A nanobody against a bacterial SH3 domain-containing protein

We start with a nanobody of 126 residues that rests against a bacterial SH3 domain-containing protein, mainly through its CDR2 and CDR3 loops. Every structure here is a prediction, and every effect on binding is computed from the modelled interface rather than measured. Residues are numbered sequentially along each chain, not by an antibody convention.

The starting nanobody: EVQLVESGGGLVQAGDSLRLSCTASGRTSSTKNRAWFRQAPGKEREFVSVIYPLLGKTDYADSVRGRFSISADSAKNTVYLQMNSLKPEDTAVYYCAVLGVSGIPPSFSEKSYDHWGQGTQVTVSS

The target: MTITTFKILKEYKAQYENPIVLELGEKVHLGEEEKQEKWKGWIWAETNANKGWIPIQILEISDDRKTGVVLEPYTAKELTVKEGDIIEKIKPLNGWTWSRNINTANEGWIPDEVIE

The nanobody's CDR3 lies across a surface rich in tryptophan. Its Ile104 sits against the target's Trp42, Trp96 and Trp109, its Pro105 against Trp39, Trp42 and Trp53, and its Pro106 against Trp39. In CDR2, Leu54 and Leu55 contact the target near Tyr12 and Pro111, respectively, while Lys57 and Asp59 form salt bridges with the target's Glu113 and Lys38. From CDR1, the backbone of Asn33 hydrogen-bonds to the target's Gln15.

Each design makes a substitution in the best nanobody so far, which we call the incumbent, and is compared with it.

Design 1. Ser102→Pro, in CDR3, is predicted to weaken binding. The serine only grazes the target's Tyr16, Ala76 and Glu78, and the proline variant cannot be placed reliably on the target. Proline removes a hydroxyl and a backbone NH and restricts the loop, any of which might matter. We keep the starting design.

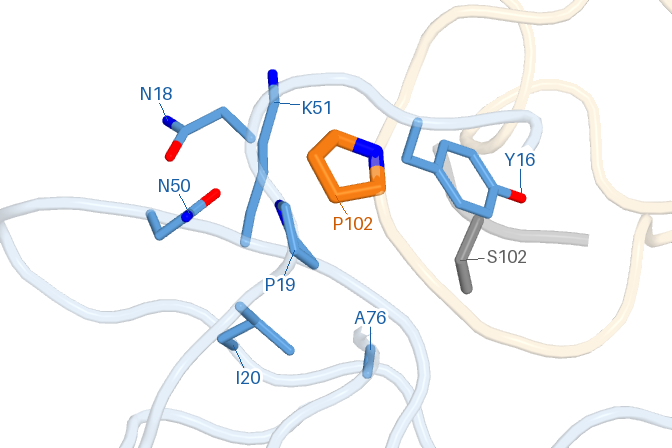
Ser102→Pro near the target's Tyr16 and Ala76, with the old side chain in gray, the new one in orange and target residues in blue. These views use one predicted model apiece and draw its polar contacts as dashes; only those that persist from model to model count as bonds in the text.

Design 2. Ser109→Ile, further along CDR3, is computed to be unfavorable. The serine lies against the target's Trp53. An isoleucine might seem a good partner for that ring, but the variant has no dependable docked position. Perhaps the branched side chain is too bulky here, or the hydroxyl is missed. Serine stays.

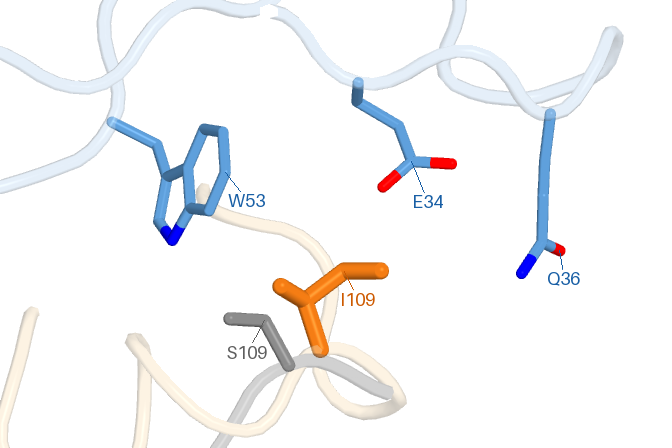
Ser109→Ile with the target's Glu34, Gln36 and Trp53.

Design 3. With Ser112→Leu, also in CDR3, the complex is predicted to be destabilized. The serine hydrogen-bonds to the target's Trp53, which a leucine side chain cannot do. That loss is a plausible cause, though the new arrangement is too uncertain to confirm it. The incumbent stands.

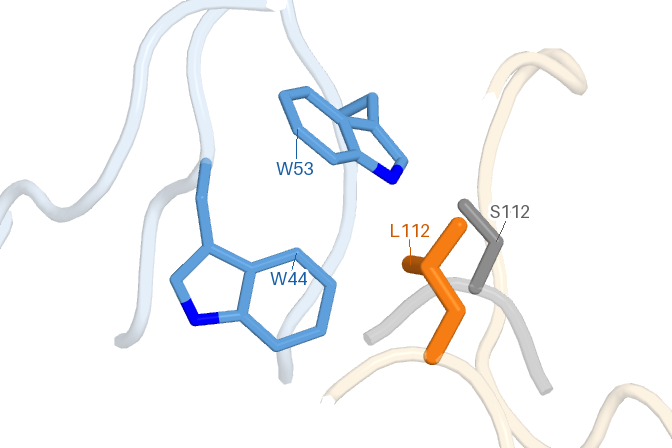
Ser112→Leu beside the target's Trp44 and Trp53.

Design 4. In CDR2, Leu55→Phe is predicted to weaken binding. The leucine rests on the target's Pro111 and Glu113, and its backbone hydrogen-bonds to the target's Lys10. Phenylalanine keeps the position hydrophobic, yet the prediction settles on no clear binding mode, so the contacts offer no explanation. We keep leucine.

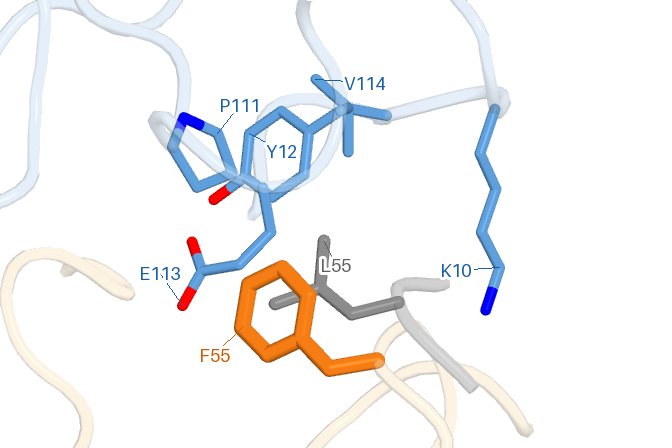
Leu55→Phe with the target's Lys10, Tyr12, Pro111 and Glu113.

Design 5. Leu55→Ile, at the same position, is computed to be unfavorable. Isoleucine has leucine's size but branches closer to the backbone, which could alter the fit against the target's Pro111 and Glu113. The placement is again uncertain, so this is only a guess. The incumbent is unchanged.

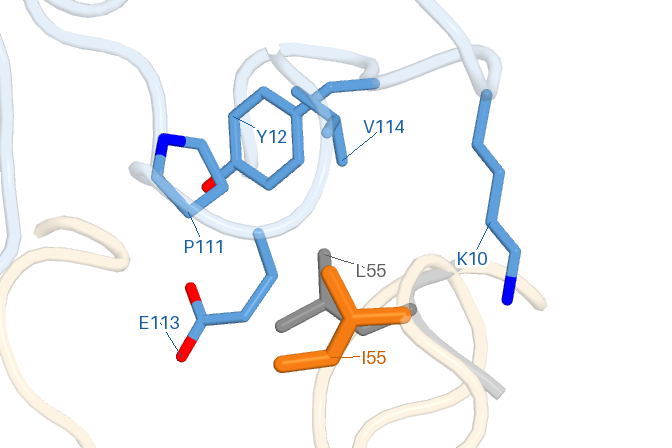
Leu55→Ile with the target's Lys10, Tyr12, Pro111 and Glu113.

Design 6. Asn33→Gly, in CDR1, is predicted to destabilize the complex. The asparagine bonds to the target's Gln15 through its backbone, which glycine could do in principle, but no trustworthy complex emerges. Losing the side chain may loosen the loop that presents this bond. Asparagine is retained.

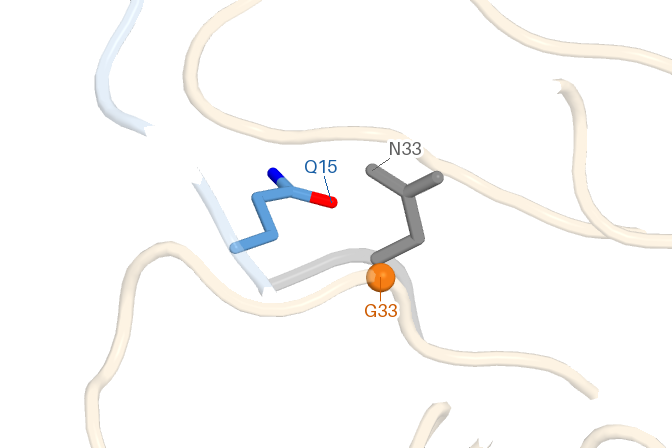
Asn33→Gly next to the target's Gln15.

Design 7. Ile104→Val, in CDR3, is predicted to weaken binding. The isoleucine nestles among the target's Trp42, Trp96 and Trp109. Valine is only one carbon smaller, yet the variant's position on the target is unresolved. A reasonable inference is that this aromatic pocket needs filling, and we keep isoleucine.

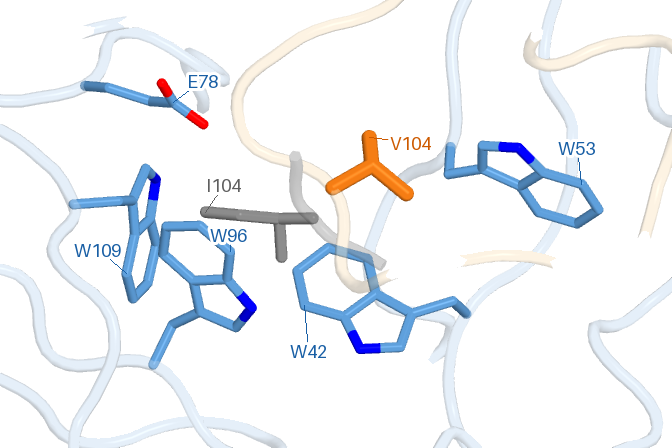
Ile104→Val among the target's Trp42, Trp96 and Trp109.

Design 8. Back at position 102, Ser102→Lys is computed to be unfavorable. A long, positive side chain replaces the serine that brushes the target's Tyr16, Ala76 and Glu78. Although that glutamate is a possible charge partner, no reliable docking results. Together with proline, this suggests that serine matters more than its faint contacts imply. It stays.

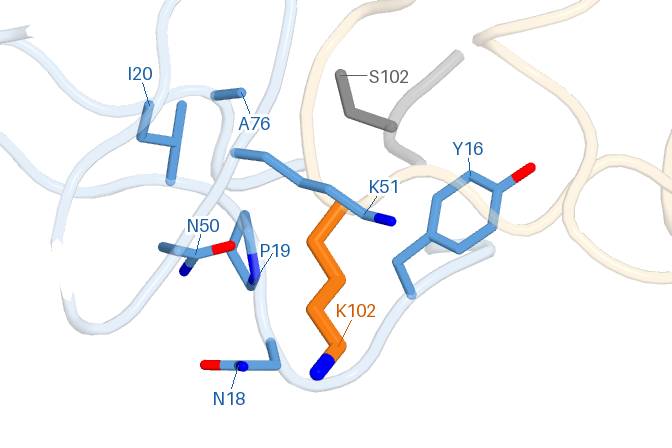
Ser102→Lys near the target's Tyr16, Lys51 and Ala76, with the variant laid onto the earlier design's pose.

Design 9. For its CDR3 neighbor, Val101→Leu is predicted to destabilize the complex. The valine makes only glancing contact with the target's Tyr16, Trp44, Lys51 and Trp53. A longer side chain could conceivably reach them better, but the variant is too poorly placed to show what leucine does. The starting design remains the incumbent.

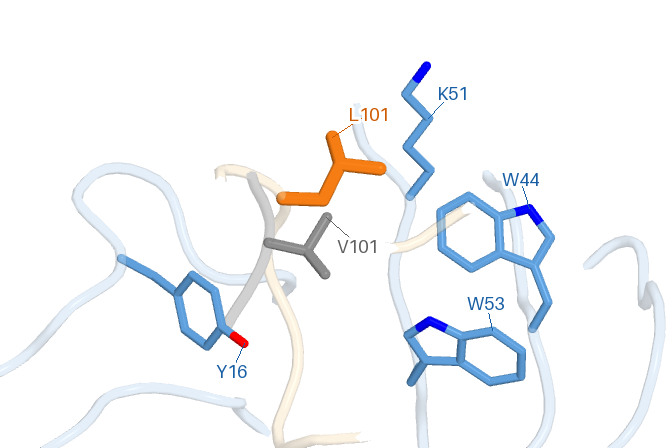
Val101→Leu with the target's Tyr16, Trp44, Lys51 and Trp53.

Design 10. Leu54→Asn, in CDR2, is predicted to strengthen binding greatly. The leucine simply leans on the target's Tyr12 and Lys13. Asparagine keeps those contacts, reaches the target's Gln15, and hydrogen-bonds to Tyr12, Gln15 and the backbone of Lys13. The nanobody's Asn33 now bonds to Gln15 through its side chain instead of its backbone, while its Asp59 loses the salt bridge to the target's Lys38. The likely lesson is that this stretch of the target offers polar partners that an amide can satisfy and leucine cannot. This design becomes the incumbent.

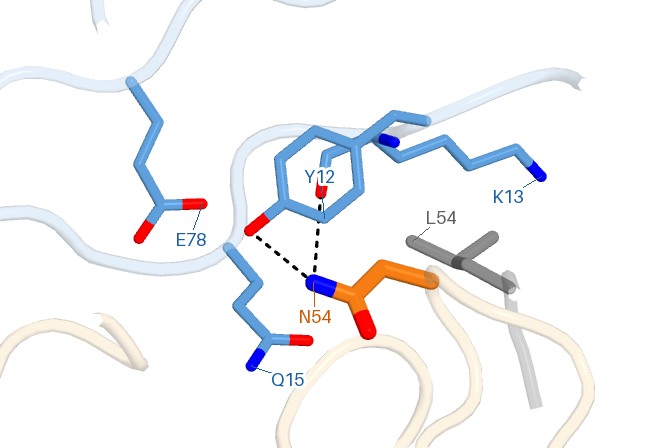
Leu54→Asn with the target's Tyr12, Lys13 and Gln15.

Design 11. Next door, Leu55→Trp is predicted to stabilize the complex. In the incumbent, the leucine touches the target's Tyr12 and bonds through its backbone to Lys10. Tryptophan gives up that bond but spreads across the target's Tyr12, Trp39, Trp96 and Pro111. The nanobody's Asn54 gains a backbone-to-backbone hydrogen bond with Lys13 and stops leaning on Tyr12, and its Leu99 leaves Gln15. The broad indole probably helps by reaching into the target's aromatic cluster. Phenylalanine and isoleucine were tested with leucine still at 54, so we cannot tell whether the difference lies in the indole alone or also in its neighbor. We carry Asn54 and Trp55 forward.

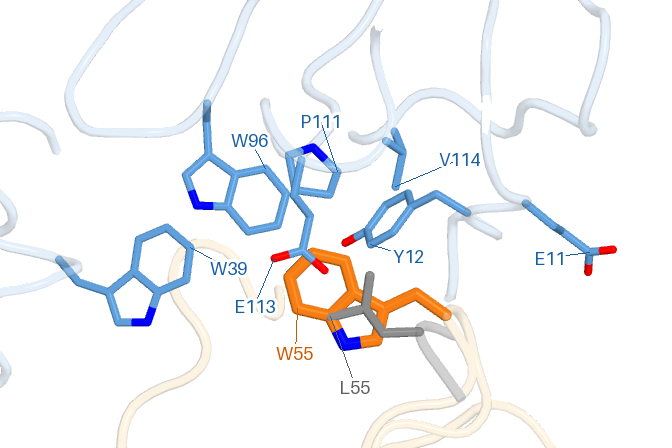
Leu55→Trp with the target's Tyr12, Trp39, Trp96 and Pro111.

Design 12. Asp114→Gln, late in CDR3, leaves predicted binding essentially unchanged. In the incumbent, the aspartate forms a salt bridge with the target's Lys51, whereas the neutral glutamine finds no lasting partner. The bridge apparently contributes little, as is common for charge pairs exposed to water. With nothing gained, we keep aspartate.

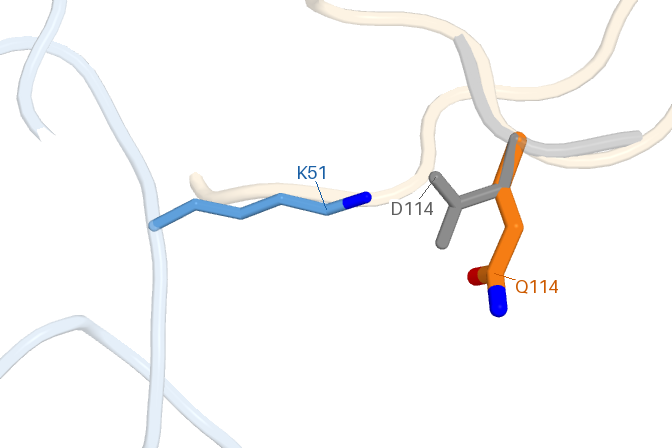
Asp114→Gln opposite the target's Lys51.

Design 13. Ser107→Phe, in CDR3, is computed to be strongly unfavorable. The serine hydrogen-bonds to the target's Glu34 and lies against Trp53. Phenylalanine does neither and only skims the target's Gln15 and Tyr16. Elsewhere, the nanobody's Pro105 leaves Trp53, its Pro106 loses a backbone bond to Gln36, and its Asn33 loses the bond to Gln15. A restored salt bridge from Asp59 to the target's Lys38, and new contacts from Ser102 to the target's Asn18 and Pro19, do not compensate. The ring seems to displace the loop from a site suited to a small hydroxyl. The incumbent holds.

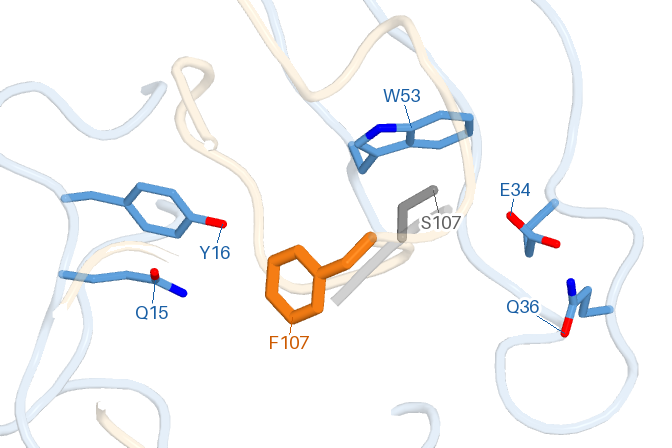
Ser107→Phe with the target's Gln15, Tyr16, Glu34 and Trp53.

Design 14. Ser102→Tyr is predicted to weaken binding substantially. In the incumbent, this serine sits against the target's Tyr16 and hydrogen-bonds to the backbone of Ala76. Tyrosine instead lies on the target's Trp44 and Lys51, hydrogen-bonding to the latter. The nanobody gains contacts from Gly103 to Tyr16, Pro105 to Trp96 and Asp59 to Lys38, but loses the bonds from Pro106 to Gln36 and Asp114 to Lys51. New contacts, then, need not mean a better predicted complex. Proline, lysine and tyrosine all fare worse, which suggests that a small polar residue best preserves the loop's fit. We keep serine.

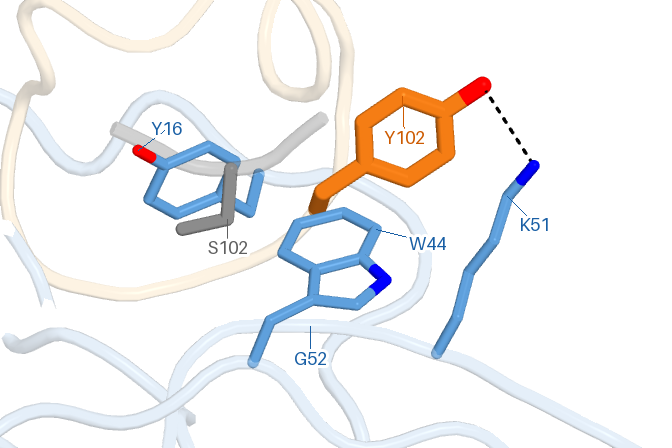
Ser102→Tyr with the target's Tyr16, Trp44 and Lys51, with the old binder laid onto the new pose.

Design 15. Pro105→Gly, in CDR3, is predicted to destabilize the complex markedly. The proline ring is cradled by the target's Trp39, Trp42 and Trp53, while glycine is left in faint contact with Tyr16, Trp39 and Trp53. The nanobody's Trp55 also parts from Trp39, its Val101 from Lys51 and its Asn33 from Gln15, although Asn54 regains Tyr12 and Ser102 reaches Asn18 and Pro19. Proline probably supplies both a surface for the aromatic rings and a rigid backbone, and glycine offers neither. Proline stays.

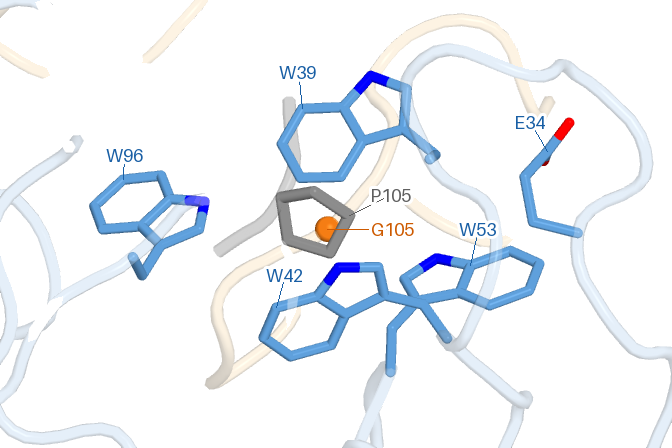
Pro105→Gly among the target's Trp39, Trp42 and Trp53.

Design 16. Lys32→Ile, in CDR1, is computed to be about neutral. Either side chain only brushes the target's Gln15, and the nanobody's Pro106 loses its contact with the target's Trp96 at no evident cost. Position 32 appears to be peripheral, and we keep lysine.

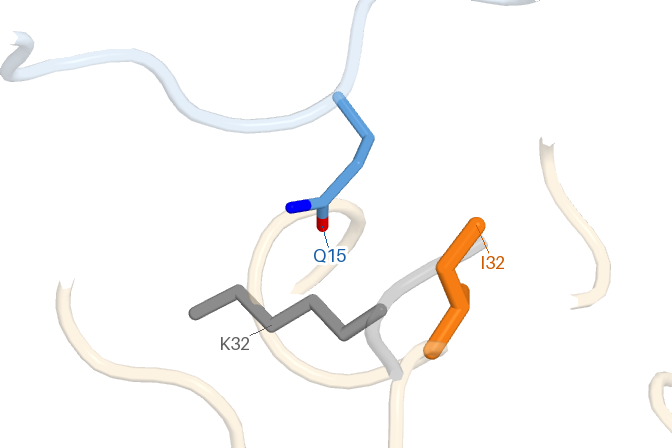
Lys32→Ile near the target's Gln15.

The best nanobody overall is design 11, carrying Leu54→Asn/Leu55→Trp. It is predicted to bind far more strongly than the starting design, and its interface is modelled with confidence.

Its sequence: EVQLVESGGGLVQAGDSLRLSCTASGRTSSTKNRAWFRQAPGKEREFVSVIYPNWGKTDYADSVRGRFSISADSAKNTVYLQMNSLKPEDTAVYYCAVLGVSGIPPSFSEKSYDHWGQGTQVTVSS

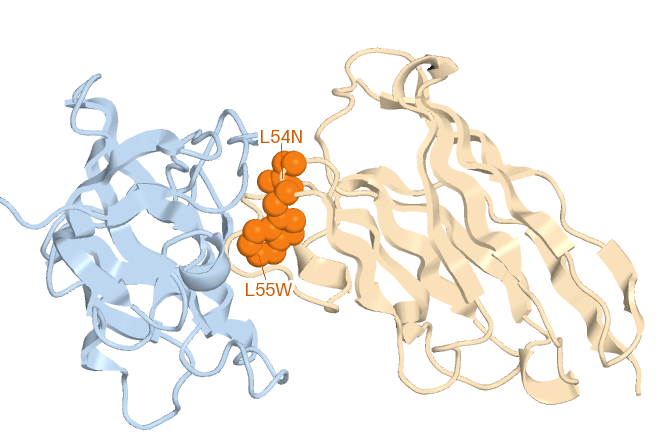
The whole final complex, with the target in pale blue, the nanobody in pale orange and the side chains that differ from the start as orange spheres.

So what does this target want from a binder? The predictions favor a CDR3 that fits closely against its tryptophans, with isoleucine at 104 among Trp42, Trp96 and Trp109, and proline at 105 among Trp39, Trp42 and Trp53. Around that core they favor keeping Val101 and small hydroxyl side chains: Ser102 bonding to the target's Ala76 backbone, Ser107 to Glu34, Ser109 to Glu32 and Ser112 to Trp53. In CDR2 they favor an amide at 54 to engage the target's Lys13 backbone and, alongside it, tryptophan at 55 to cover Tyr12, Trp39, Trp96 and Pro111. In CDR1, they favor keeping Asn33 as a partner for the target's Gln15.

The nanobody's positions 32 and 114 look tolerant, though each has been tested with only one substitution. What the predictions advise against is trimming Ile104, Pro105 or Asn33, lengthening Val101, or replacing those CDR3 serines with bulkier residues, however inviting the target's aromatic surface looks.